Scientist: A tyrosine sits between a serine and a proline in a loop of our target, a DUF3558 domain-containing protein from Pseudonocardia.

The target sequence is: MLVPAARRTVLGVVSAAAIVGLTSCMSQSPDSAGDPALPARPAAVDVGGRHPCELLDTAQRSDLDLRDGKVDDATIGDLPAPTCGYLGSDETVDVNLQFIPVPVSRLLSDPRAVPIDVAGYRAAETVYPSGSYPSCEVGVDIDDSTSLRAQAMATSSNLQRSGMTDSDLCARARAVVSAALSSLLHH

The starting antibody Fv is: VH: QVQLVQSGAEVKKPGASVKVSCKASGYTSTNYIISWVRQAPGQGIEWMGWINPNRGLTNYAQKVQGRVTMTTDRSTSTAYMDLRSLRSDDTAVYYCAREDLKHKFVPYEPTPDEVWGQGTTVTVSS VL: DVVMTQSPLSLPVTLGQPASISCRSSQSLLYLFVDTYLNWFQQRPGQSPRRLIYKASKRSSGVPDRFSGSGSGTDFTLKISRVEAEDVGFYYCMQQLYAPHTFGGGTKVEIK

How does the antibody meet that tyrosine?

Colleague: That is target Y133, and VH V106 rests against it. All the structures and outcomes here are computed predictions, not measurements. Numbering runs sequentially along each chain. Antibody residues carry VH or VL, and unprefixed ones belong to the target. Each step is compared with the template, the best design so far.

Scientist: VH N59 hydrogen-bonds to the S132 backbone, and VL L32 touches I76 and V102. What do VH N59Y and VL L32W do?

Colleague: They come out behind in the prediction. The tyrosine meets P134, and the tryptophan reaches I100, L107, E137 and R149. The antibody shifts, perhaps to accommodate the bulk, and VL D35 loses its bond to G77.

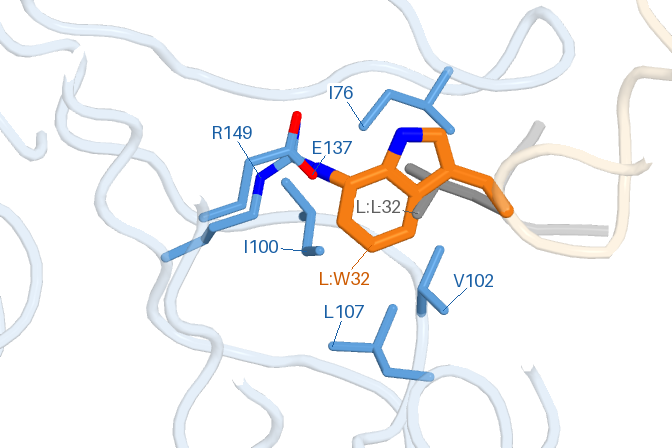
VL L32W, old side chain gray and new orange, with target residues including I76, L107 and R149 in blue. These views use one predicted model apiece and draw its polar contacts as dashes; some don't hold up in repeat predictions, and the text doesn't count them.

Scientist: VL V34 lies against I76 and G77. What about VL V34T?

Colleague: Predicted binding is essentially unchanged, so the template stays. The pose moves, but threonine keeps both contacts, probably because it is shaped like valine.

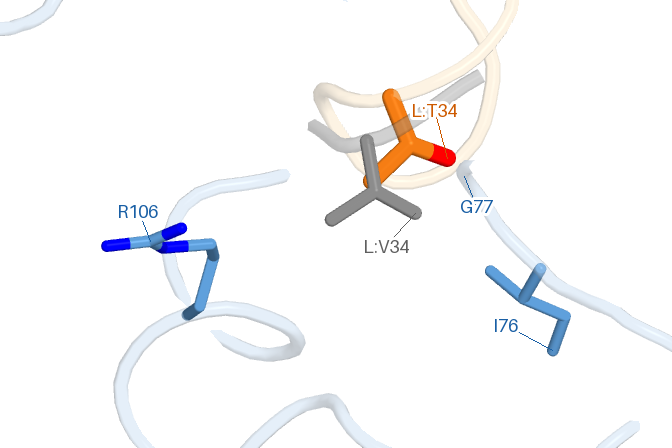
VL V34T beside target I76, G77 and R106.

Scientist: VL Y31 touches Y128 and hydrogen-bonds to E137 and R149, while VL D35 bonds to the G77 backbone. And VL Y31F with VL D35R?

Colleague: Predicted binding is far weaker. No reliable pose emerges, so contacts cannot explain the result or single out either substitution.

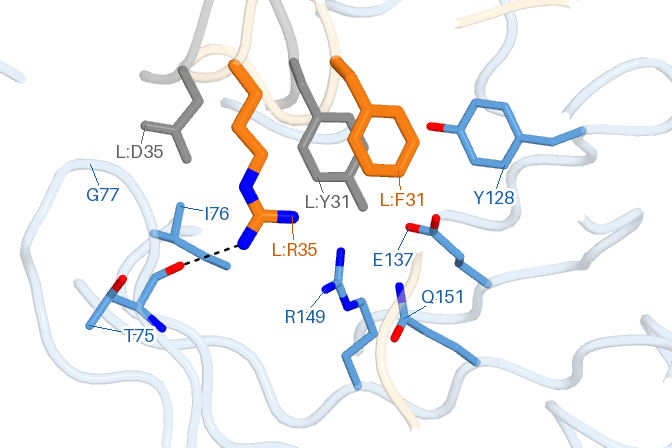
VL Y31F and VL D35R with target G77, Y128, E137 and R149.

Scientist: VH T58 grazes S157, and VH H103 rests on A74. How do VH T58F and VH H103K fare?

Colleague: The pair is predicted to destabilize the complex. The phenylalanine meets R161 and bonds through its backbone to S157, while the lysine bonds to the D73 backbone. An accompanying shift in pose may outweigh those gains.

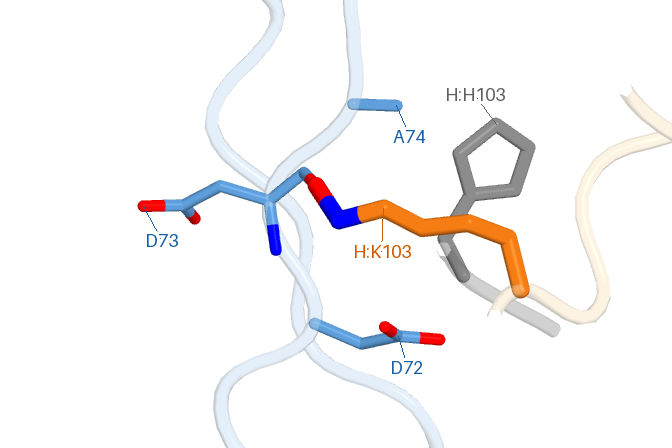
VH H103K near target D72, D73 and A74.

Scientist: VL F33 sits against a helix at R106 and S109, plus neighboring D110. What happens with VL F33M?

Colleague: Predicted binding is improved, and this becomes the template. Methionine keeps those partners as the pose adjusts, the VL L30 backbone bonds to R112, and VL L32 reaches L107. A flexible side chain may let CDR-L1 settle better than a rigid ring does.

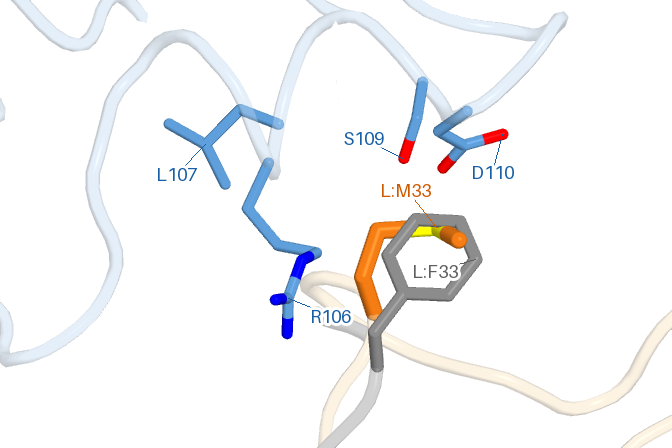
VL F33M with target R106, L107, S109 and D110.

Scientist: VH P107 touches Y133, and VL L32 now contacts I76, L107 and R149. What of VH P107F with VL L32S?

Colleague: They come out ahead in the prediction, and both enter the template. The phenylalanine only brushes Y133 and M153, while the serine takes over hydrogen bonding to R149 from VL Y31. VH F105 meets D94, VH E109 bonds to T75, and the VL M33 backbone bonds to R106. A small polar residue plausibly suits the charged R149, but neither substitution is tested alone.

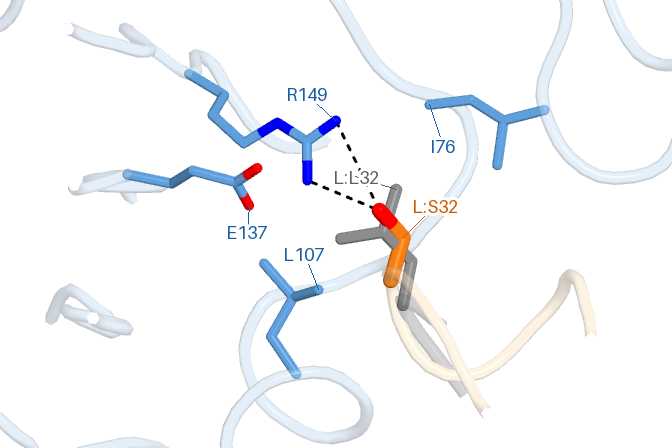
VL L32S among target I76, L107, E137 and R149.

Scientist: The VH K104 backbone bonds to D72, and VL D35 still holds G77. Suppose we take VH K104P and VL D35K?

Colleague: Predicted binding is sharply reduced, with no trustworthy pose to inspect. Proline constrains the backbone and removes its amide hydrogen, and lysine reverses the aspartate's charge. Either could be responsible.

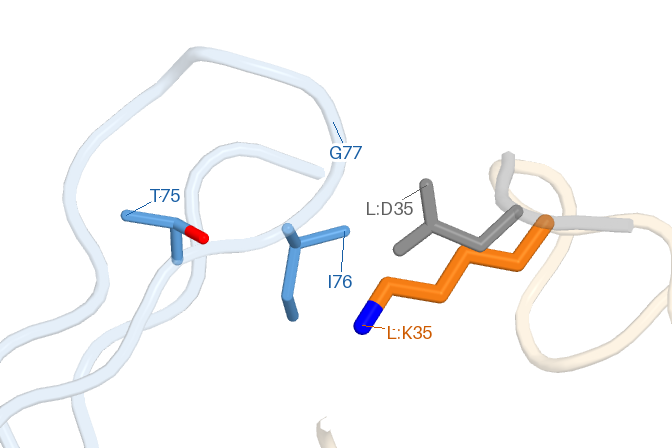
VL D35K near target T75, I76 and G77.

Scientist: VH L57 leans on Y133 and T155. What does VH L57S give?

Colleague: It falls far behind in the prediction. Serine bonds to D94 in a shifted pose, which apparently cannot replace leucine's nonpolar packing.

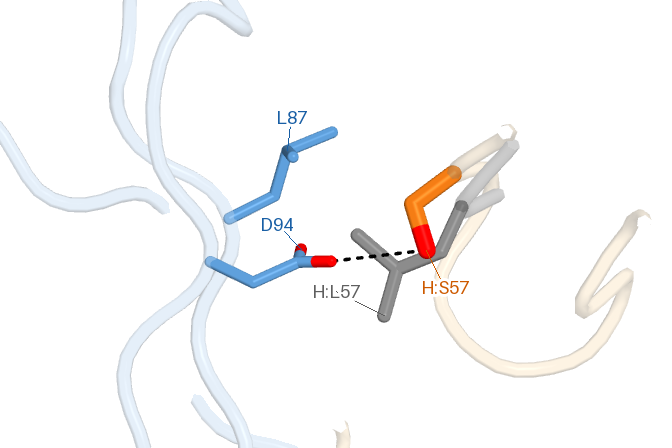
VH L57S with target L87 and D94, the old binder overlaid on the new pose.

Scientist: VL Y31 now lies against Y128 and E137, hydrogen-bonding to E137 and Q151. And VL Y31F alone?

Colleague: Predicted binding is much weaker. The ring keeps its packing and VL V34 gains contact with G77, but the hydrogen bonds vanish. That points to the hydroxyl as the crucial part.

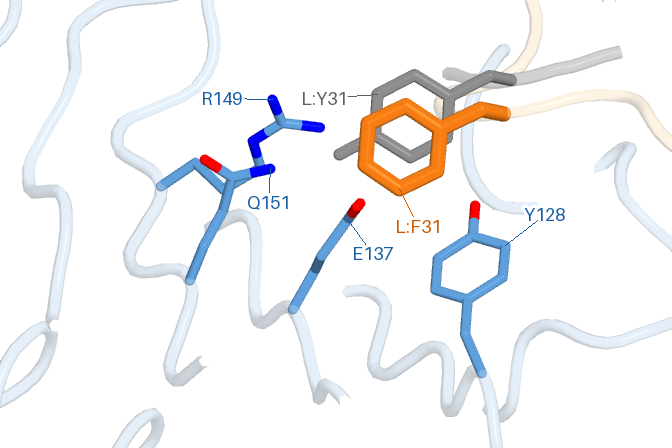
VL Y31F with target Y128, E137, R149 and Q151.

Scientist: VL M33 touches R106 and D110, with a backbone bond to R106. How about VL M33H?

Colleague: That is predicted to destabilize the complex greatly. Histidine retains R106 and bonds to S109, and VH N52 gains a bond to Y133, but the D110 contact goes. Fit may matter more here than added hydrogen bonds.

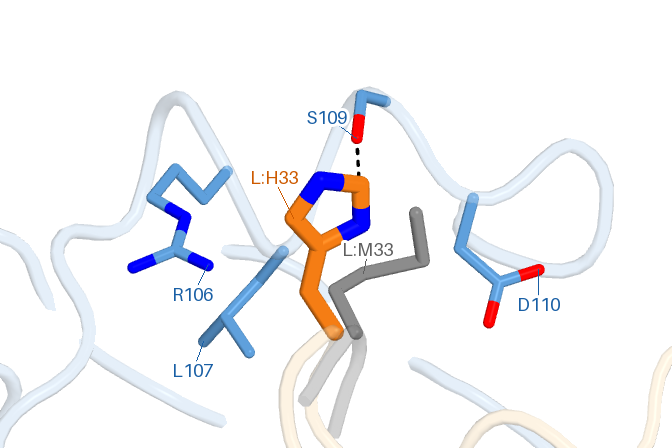
VL M33H beside target R106, S109 and D110.

Scientist: And exchanging that methionine on R106 and D110 for the original residue, VL M33F?

Colleague: The reversion comes out far behind in the prediction. Phenylalanine touches R106 but loses the backbone bond and D110, again suggesting that rings fit poorly here.

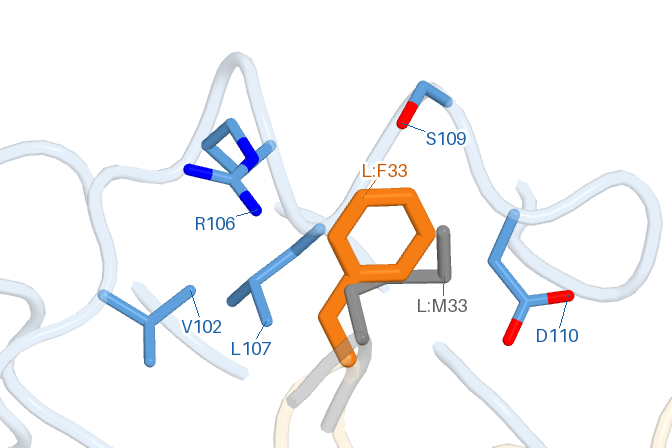
VL M33F beside target V102, R106 and D110.

Scientist: VL L97 and S132 hydrogen-bond backbone to backbone. Does VL L97A matter?

Colleague: Predicted binding is greatly reduced. Alanine only skims G131 and S132, and the bond is lost, although VH gains contacts elsewhere. Leucine's side chain may hold its backbone in position.

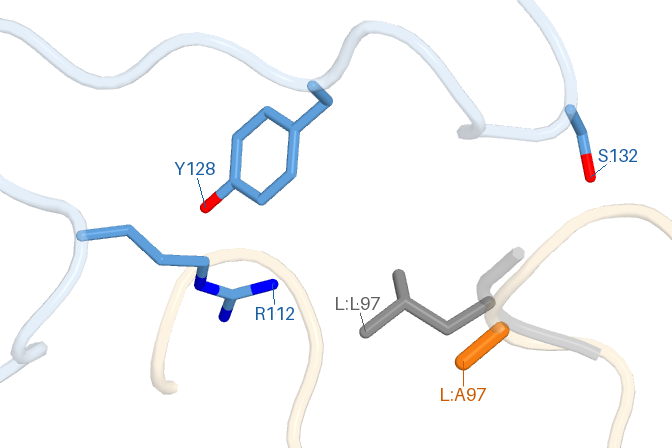
VL L97A with target R112, Y128 and S132.

Scientist: VH V106 contacts Y133 and M153, with a backbone bond to D94. What if VH V106I joins VL M33F, at the R106 and D110 contact?

Colleague: Predicted binding is far weaker. Isoleucine makes only glancing contacts, phenylalanine keeps just its R106 packing, and VH F105 and VH E109 lose D94 and T75 respectively. VL M33F is costly alone, so isoleucine's share is uncertain.

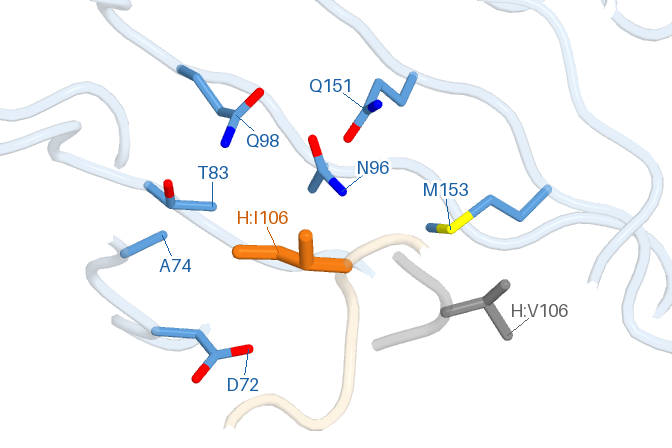
VH V106I near target N96, Q151 and M153, the old binder overlaid on the new pose.

Scientist: VH Y108 touches S132 and bonds to the Y133 backbone, while VL Y31 holds Y128, E137 and Q151. What follows from VH Y108F with VL Y31D?

Colleague: They are predicted to destabilize the complex severely. The pose moves, and the phenylalanine finds no lasting contact. The aspartate bonds to Y128 but lies near the likewise negative E137. Repulsion and lost hydroxyls could both contribute.

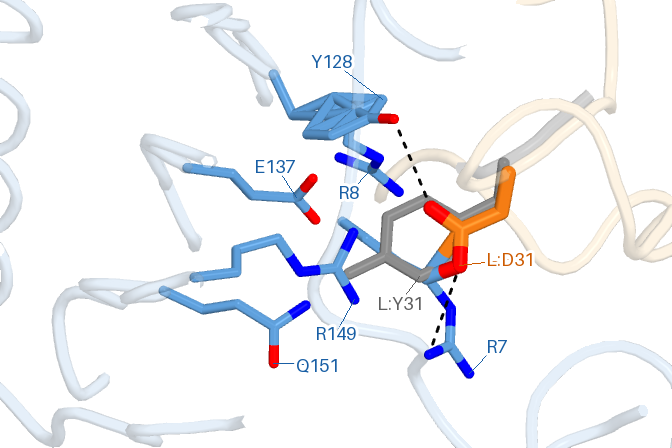
VL Y31D with target Y128, E137, R149 and Q151.

Scientist: VH N59 now only brushes S132. What about VH N59Q?

Colleague: Predicted binding is stronger, and the template takes this substitution. Glutamine bonds to the G131 backbone, probably thanks to its extra length. VH W50 meets S132, and VH N52 and VH R55 engage Y133, though VH E109 releases T75.

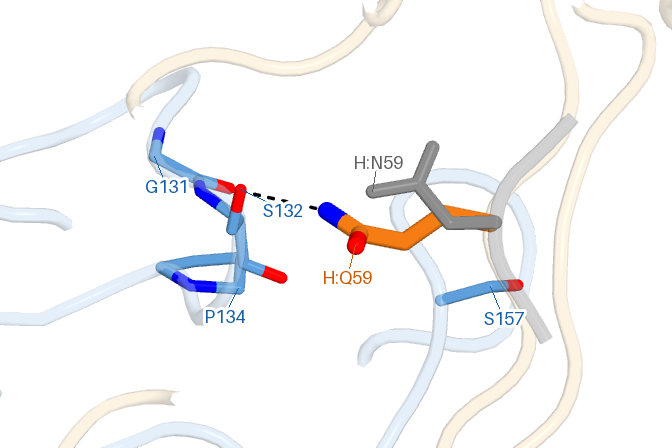
VH N59Q near target G131, S132 and P134.

Scientist: VH R55 forms a salt bridge with D94, rests on Y133 and bonds to the A154 backbone. How does VH R55N fare?

Colleague: It comes out far behind in the prediction. Asparagine makes no stable contact, presumably lacking the reach and charge, and VH N52 and VH F107 also lose Y133.

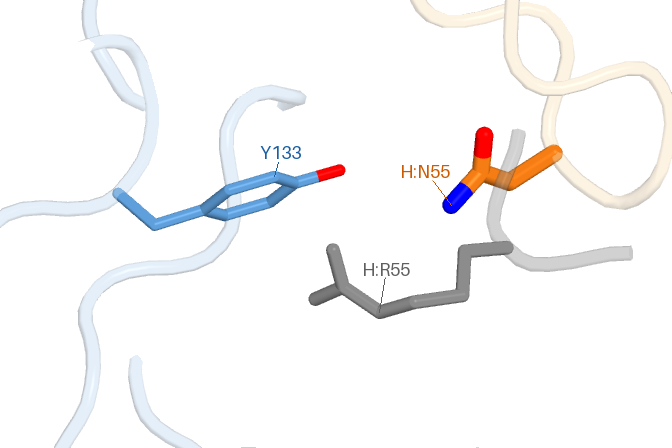
VH R55N with target Y133, the old binder overlaid on the new pose.

Scientist: Which design is best overall?

Colleague: The one carrying VH N59Q, VH P107F, VL L32S and VL F33M. Its predicted binding is far stronger than at the start, and its interface is modelled with confidence.

Its sequence is: VH: QVQLVQSGAEVKKPGASVKVSCKASGYTSTNYIISWVRQAPGQGIEWMGWINPNRGLTQYAQKVQGRVTMTTDRSTSTAYMDLRSLRSDDTAVYYCAREDLKHKFVFYEPTPDEVWGQGTTVTVSS VL: DVVMTQSPLSLPVTLGQPASISCRSSQSLLYSMVDTYLNWFQQRPGQSPRRLIYKASKRSSGVPDRFSGSGSGTDFTLKISRVEAEDVGFYYCMQQLYAPHTFGGGTKVEIK

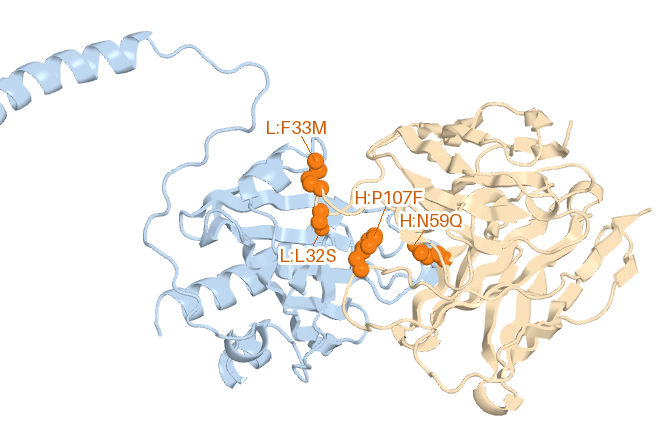
The final complex, target pale blue and binder pale orange, with side chains changed from the start as orange spheres.

Scientist: So what does this target want from a binder?

Colleague: The predictions favor surrounding Y133 with VH W50, VH L57, VH F107 and VH Y108, with the long, positive VH R55 also reaching D94. VH F105 packs against the strand around Y86. Along the loop leading to Y133, they favor glutamine at VH 59 and leucine at VL 97.

In CDR-L1, they favor tyrosine at VL 31 for E137 and Q151, flexible methionine at VL 33 against the helix, and serine at VL 32 for R149, though that serine is supported only together with VH P107F. VL 34 tolerates valine or threonine.

They disfavor rings at VL 33, losing the VL Y31 hydroxyl, and shortening VH R55, VH L57 or VL L97. Positive charge at VL 35 and proline at VH 104 also look risky, but that evidence comes only from paired substitutions.